The target is a BRCT domain-containing protein from Pseudomonadota.

Target sequence: MVANKFAVLYATQHRLDTRAMQTLLGICTGIAVDDHINDKEIVFLKTWLNENSSVAEYWPGSSIAARIDTILADGIITQEEKEDLLSLLRDITGNNFSETGAAAPDAPAPPIDDDPSIYFRNMLFCFTGRFFYGTRPACERVILNMGGMAVDNVSKKLNYLVIGALIEPSWAHTTYGRKIESAMKHKEAGSEISIVSEQQWTQAVADCARRN

Starting minibinder sequence: DREEREEREYREFGIEFMKAIRAFLRELDKNGDMDEDEAFKIMEKKMKQFRDNFGGFYEEARREFLRFFDIWFQ

Folding the sequences together gives this model.
Amino acid sequence: MVANKFAVLYATQHRLDTRAMQTLLGICTGIAVDDHINDKEIVFLKTWLNENSSVAEYWPGSSIAARIDTILADGIITQEEKEDLLSLLRDITGNNFSETGAAAPDAPAPPIDDDPSIYFRNMLFCFTGRFFYGTRPACERVILNMGGMAVDNVSKKLNYLVIGALIEPSWAHTTYGRKIESAMKHKEAGSEISIVSEQQWTQAVADCARRN
Amino acid sequence: DREEREEREYREFGIEFMKAIRAFLRELDKNGDMDEDEAFKIMEKKMKQFRDNFGGFYEEARREFLRFFDIWFQ
């Protein structure tokens, strides 16, 4: 394995993605500041994402790009679609968005596996928290389409617990949610459960789609 | 620390760039009969103002503004 060369490539790409990602967050902040978005601003955001594919092809930028593509698909932009897009932009720029799964900037992150191997076929997935990627049913459809199963509860048979990036402030009173604590207890008892973030899960989904 | 400063710099660039775009769009809205040459002059004025305050980002901002401008006037 060419680990050193591979690590250098990842480090370089990470720095470029961080710059573009921060620019995207600035643009989204600038759009959302007036609680209003017009058609021209949506076209601008689409144009920018098209020129910044490294951000637009991966979560969380890809979720914004997909929403814009849906809005523009039929040539008619409704007020409901504008309000939905504004909500999405507020989510990614707001205090509740956490790539690490931590409830607050200073709070300890949940015990997310550093470098998980995420497989889908015949695997059991449980989702906890709110997801920037989409609704709970949308996340569950992804799992089903890839040959896995979504379950509502943590058990010793669970393979993956996926933590949403949109952290509820109410979680600050309990260091972790009940599903996270249950998964931790099962892991201590010997279960093979992997606790993963929304970012790691969506990356694995994207990687699998590219290979097929 | 340096990484945090750089991240803040790019986020601020994004905010200020979007402000420049919004100001351009407001000028277009004020004069609905504005032709492409007049709009281009306004775009150049906004980019000059942006260059004075954010010179390190000027080439990137101008490139993206021109792509948006071209789409707008097609």

All structures and binding effects described here were computed rather than measured.

## Trial 1: G14M and F68S

Binder G14, in helix 1, only grazed target T23, G26 and I27, while binder F68, in helix 3, rested against target V43 and F44. With G14M and F68S together, predicted binding suffered badly, and the starting design remained the baseline. No reliable pose emerged. Crowding at position 14 or loss of the aromatic ring at 68 could each have been responsible.

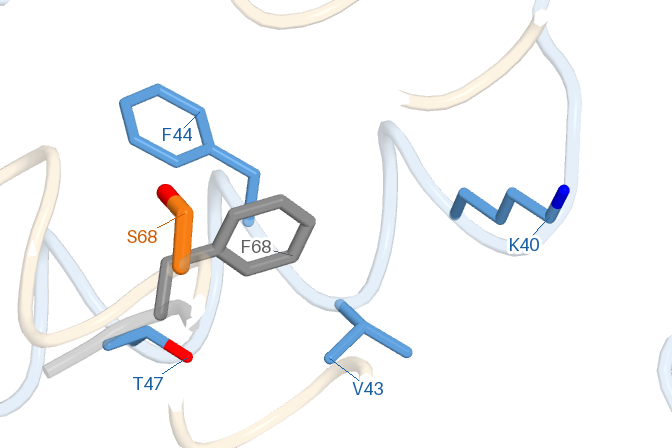
F68S overlaid on the baseline pose near target K40, V43, F44 and T47, with the old side chain gray, the new one orange and target residues blue. In every panel, a dashed line is a polar contact in that particular model; the text counts only contacts that most of the models share.

## Trial 2: G14I and D29E

G14I put a branched side chain opposite target T23, G26 and I27, and D29E lengthened the acid that paired with target K40. The combination was likely detrimental to binding and was dropped. Binder I14 met target G26 and I27, but E29 hardly reached target K40. The pose shifted, separating binder F13 from target T23 and binder F17 from target F44, perhaps because the isoleucine wedged the helices apart.

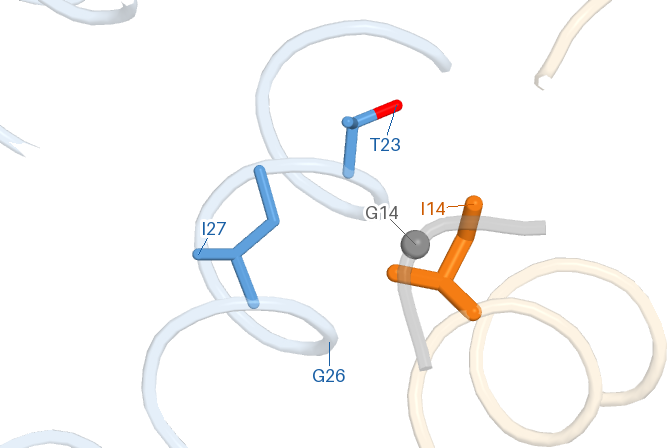
G14I beside target T23, G26 and I27.

## Trial 3: G14L

G14L alone replaced the glycine that skimmed target T23, G26 and I27. Predicted binding dropped steeply. The leucine lay against target T23 and G26, and the binder moved, gaining some contacts but again losing those of its F13 and F17. Target G26 has no side chain and lets a helix approach closely, so this baseline probably had little room for leucine.

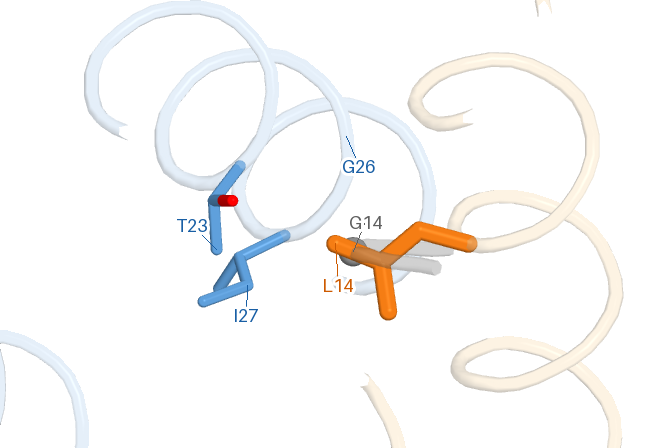
G14L beside target T23, G26 and I27.

## Trial 4: R22M

Binder R22, in helix 1, formed salt bridges with target D34 and E41, hydrogen-bonded to the backbone of target G30 and I31, and leaned on I31. The computed effect of R22M on binding was strongly unfavorable. In a shifted pose, the methionine touched only target E41. It offers reach but neither charge nor hydrogen-bond donors, which likely explains the loss.

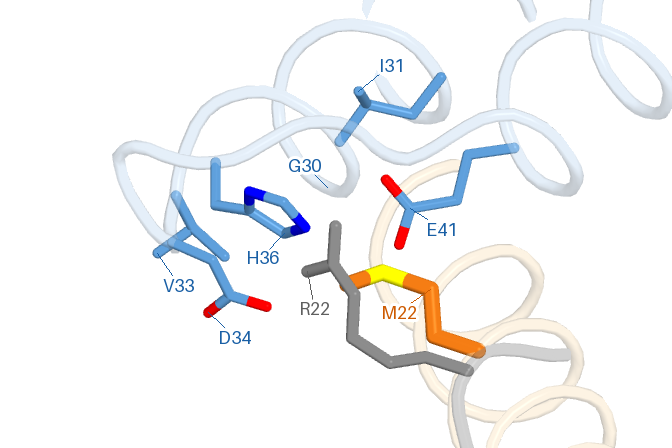
R22M among target G30, I31, V33, D34, H36 and E41.

## Trial 5: M18L and R22Y

M18L altered the helix 1 methionine nestled among target I27, G30, I31, E41 and F44, while R22Y removed the arginine bridging target D34 and E41. Modelled binding suffered severely, and the binder could not be placed with confidence. Tyrosine cannot form those salt bridges, and leucine may have fitted less well than flexible methionine, but their effects could not be separated.

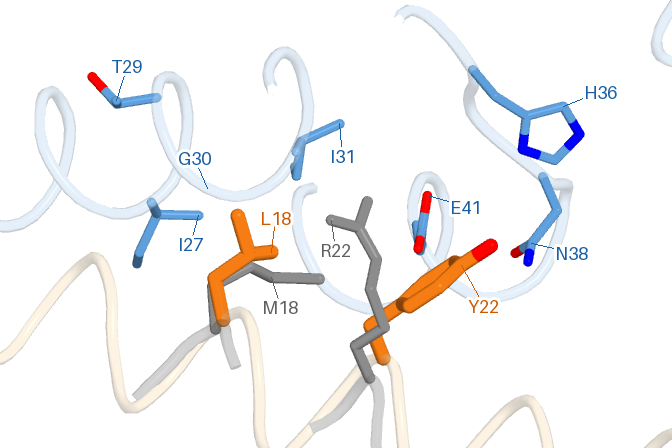
R22Y and M18L overlaid on the baseline pose near target I27, G30, I31, H36 and E41.

## Trial 6: R22I

R22I put a β-branched hydrocarbon where arginine had engaged the target's backbone and its acids D34 and E41. Relative to the baseline, this was likely very detrimental to binding. There was no dependable pose to inspect, but isoleucine would presumably leave those oxygens without a partner.

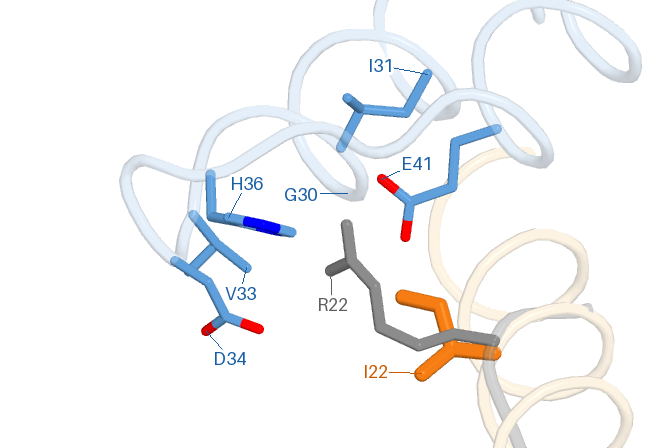
R22I overlaid on the baseline pose near target G30, I31, D34 and E41.

## Trial 7: G14T

G14T added a fairly small, polar side chain where the glycine brushed target T23, G26 and I27. Predicted binding fell sharply, with no convincing pose. Even threonine may have been too bulky here, and its hydroxyl would find little to pair with on a largely nonpolar patch.

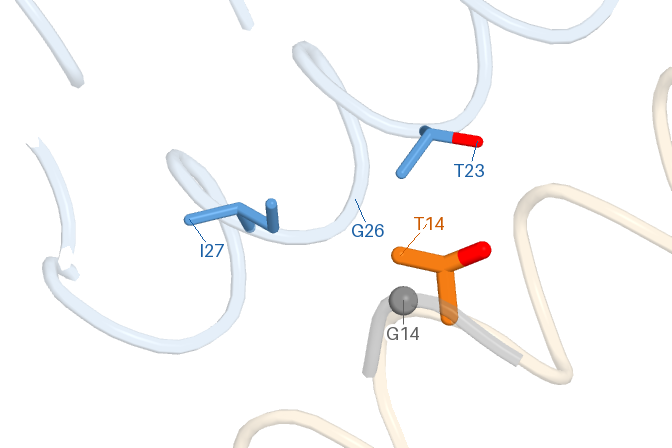
G14T beside target T23, G26 and I27.

## Trial 8: I71P

Binder I71, near the end of helix 3, rested on target T47. The predicted effect of I71P was strongly unfavorable. The proline made no lasting contact with the target, and a new hydrogen bond from binder Y10 to target R19 did not compensate. Lacking an amide hydrogen, proline may also have frayed the end of the helix.

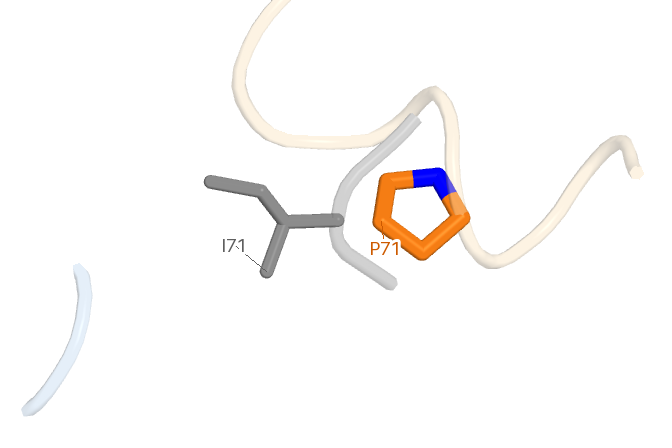
I71P with the old binder overlaid on the new pose, and no target residue near enough to draw.

## Trial 9: F17K

F17K replaced the helix 1 ring that lay against target F44 with a charged chain. Predicted binding suffered greatly, and no trustworthy pose was found. The substitution probably both removed an aromatic contact and forced a charge into hydrophobic surroundings.

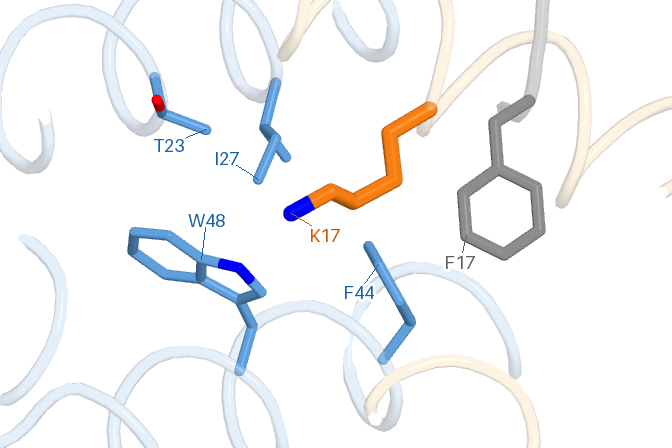
F17K near target T23, I27, F44 and W48.

## Trial 10: R22A

R22A cut back to a methyl group the arginine that had held target G30, I31, D34 and E41. Computed binding dropped far below the baseline. The alanine only grazed target E41, although binder Y10 gained a hydrogen bond to target R19. Since alanine suits a helix and is unlikely to clash, the missing arginine interactions were the probable cause.

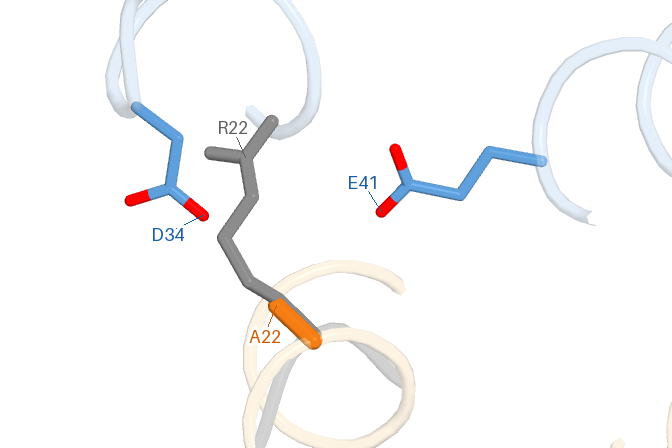
R22A with the old binder overlaid on the new pose, near target D34 and E41.

## Trial 11: G14I

G14I was next made alone, at the glycine facing target T23, G26 and I27. It was likely highly detrimental to binding. The isoleucine pressed on target T23 and G26 and the pose shifted. Despite new contacts elsewhere, binder E6 lost its salt bridge to target R19, and binder E7 left target T18 and Q22, again suggesting crowding. D29E had apparently softened the damage in trial 2, though the contacts do not show how.

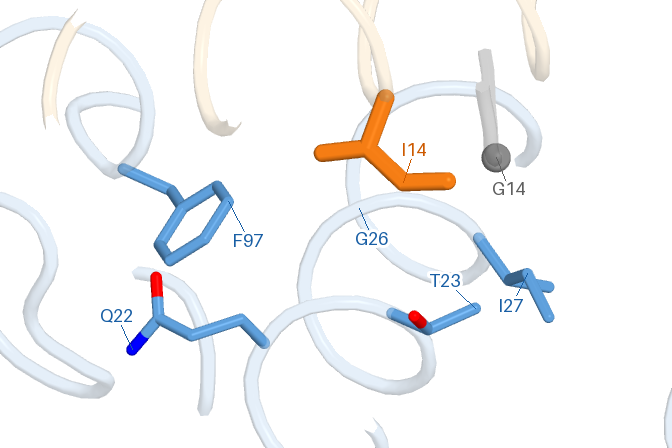
G14I near target Q22, T23, G26, I27 and F97.

## Trial 12: R22L

R22L offered a helix-friendly hydrophobe in place of the arginine paired with target D34 and E41. Its modelled effect was strongly unfavorable, and the binder's placement was uncertain. Uncharged replacements of several shapes had now fared alike, pointing to a need for positive charge and hydrogen-bond donors.

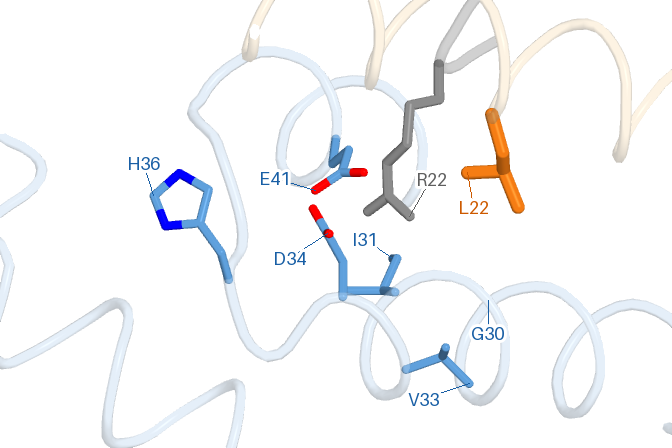
R22L among target G30, I31, V33, D34, H36 and E41.

## Trial 13: R11K

Binder R11, in helix 1, hydrogen-bonded to target Q22 and lay along target L25. With R11K, predicted binding was essentially unaffected, and the substitution was not kept. The lysine rested against target Q22 without the hydrogen bond or the L25 contact, suggesting that those arginine interactions had contributed little.

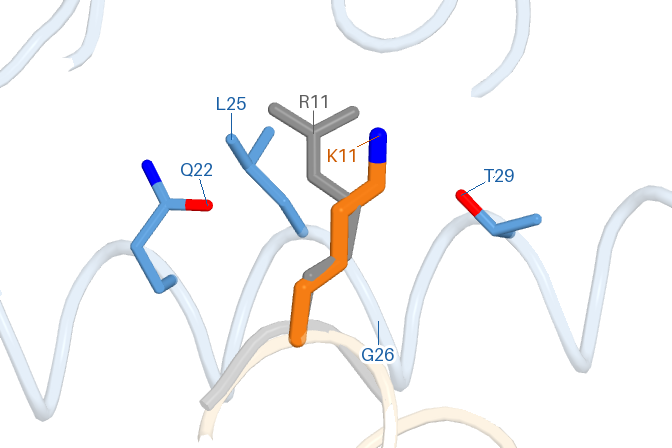
R11K near target Q22, L25, G26 and T29.

## Trial 14: G14Y and F68S

G14Y placed a large ring at the close approach to target T23, G26 and I27, while F68S removed the ring touching target V43 and F44. The pair was likely very harmful to binding and gave no credible pose. As in trial 1, crowding at binder position 14 could have sufficed, so the cost of F68S itself remained unknown.

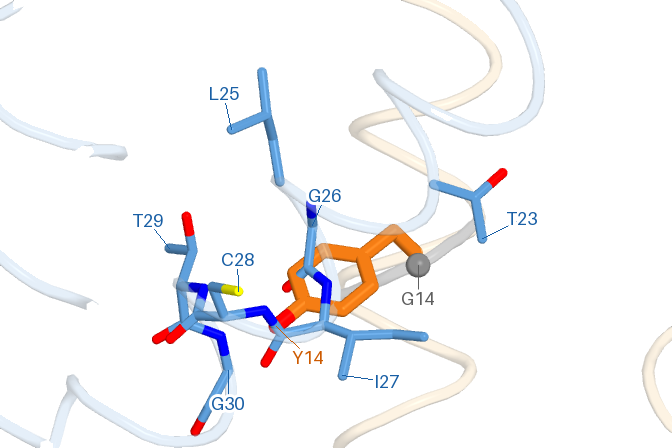
G14Y overlaid on the baseline pose near target T23, G26, I27 and G30.

## Trial 15: R11Y and R22K

R11Y replaced the arginine on target Q22 and L25, and R22K the one engaging target G30, I31, D34 and E41. Predicted binding rose, and both substitutions entered the baseline.

Binder Y11 spread over target Q22, L25 and G26 and hydrogen-bonded to target T29. Binder K22 retained the salt bridges to target D34 and E41, donated hydrogen bonds to the backbone of target I31 and H36, and touched target V33. Elsewhere, binder L25 gained target N38 and E41, binder D29 traded its salt bridge with target K40 for a hydrogen bond to target N38, and binder I71 left target T47. The ring plausibly covered the target helix better while lysine preserved the charge, but neither substitution was tested alone.

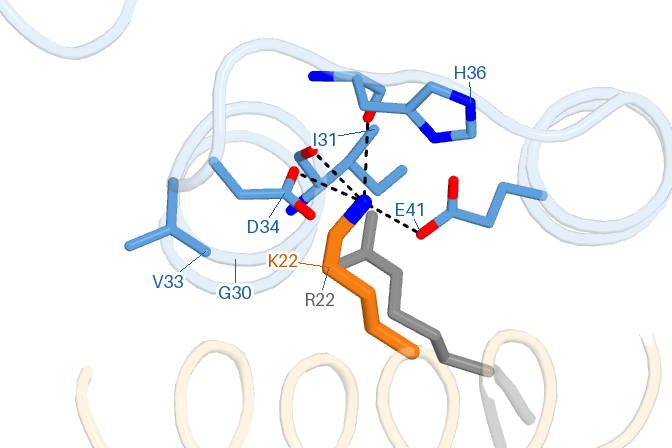
R22K among target G30, I31, V33, D34, H36 and E41.

## Trial 16: G14I and M18V

G14I enlarged the residue facing target T23, G26 and I27, while M18V shortened its neighbor one turn along, which contacted target I27, G30, I31 and F44. The computed effect on binding was roughly null, and the baseline stood.

Binder I14 settled against target T23, G26 and I27, and V18 kept the methionine's partners, though binder E6, E7 and Y11 lost contact with target R19, T18 and Q22, respectively. The smaller valine may have made room for an isoleucine that had been costly before. However, the baseline now carried Y11 and K22, which could also explain the tolerance.

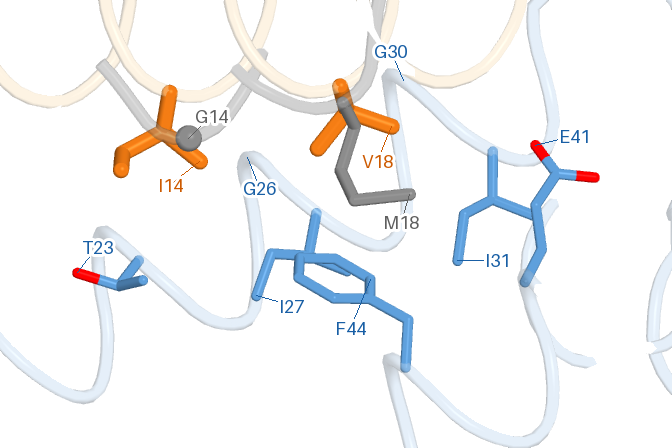
M18V and G14I near target T23, G26, I27, G30, I31 and F44.

## Trial 17: Y10P

Y10P replaced the helix 1 tyrosine that leaned on target R19. Relative to the baseline, it was likely detrimental to binding and was not kept. The proline touched target R19, Q22 and T23, but binder E6 lost its salt bridge to target R19, and hydrogen bonds from binder D29 and W72 to target N38 and K40 disappeared. Proline may have distorted the helix enough to outweigh its local contacts.

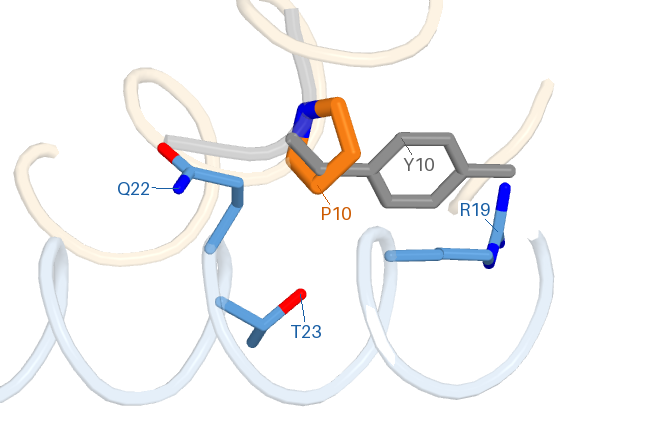
Y10P beside target R19, Q22 and T23.

## Trial 18: L25I

Binder L25, late in helix 1, contacted target N38, K40 and E41. Given L25I, predicted binding rose, and the substitution was carried forward. The isoleucine kept target N38 and E41 but let go of K40. Binder K22 now lay against target E41, and binder E64 and R67 reached target F44, while binder I21, R26 and D29 lost interactions with target F44, D34 and N38, respectively. The altered branching may have seated both helices better, though this mixed exchange gives no clear explanation.

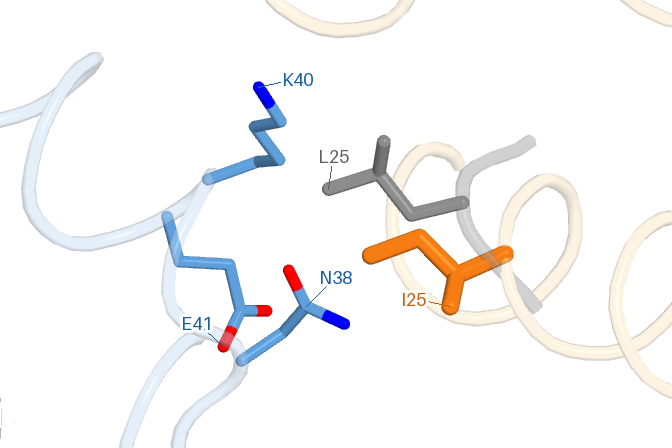
L25I beside target N38, K40 and E41.

## The final design

The best design carried R11Y, R22K and L25I and was predicted to bind far better than the start, with a confidently modelled interface.

Final sequence: DREEREEREYYEFGIEFMKAIKAFIRELDKNGDMDEDEAFKIMEKKMKQFRDNFGGFYEEARREFLRFFDIWFQ

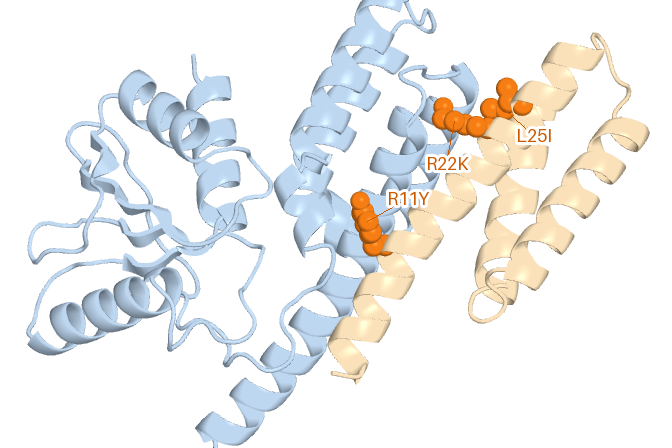
The whole final complex, with the target pale blue, the binder pale orange and the side chains changed from the start as orange spheres.

The predictions favor a binder whose first helix lies close against the target, anchored by a positive hydrogen-bond donor at position 22 that reaches target D34, E41 and the nearby backbone. Lysine or arginine served there, whereas every uncharged replacement fared much worse. They also favor tyrosine at binder position 11, at least alongside K22, and isoleucine over leucine at 25.

In the models, binder F17, M18, F68 and I71 surround target F44 and are best kept hydrophobic, although M18 and F68 were never changed alone. Salt bridges from binder E3, E6 and R67 to target R15, R19 and E51 line the edges, but were not tested directly. Glycine is the safest choice at binder position 14, where added bulk was tolerated only with V18 in the Y11 and K22 background. The predictions argue against enlarging that residue alone, removing the charge at 22, placing lysine at 17, or putting proline into either contacting helix.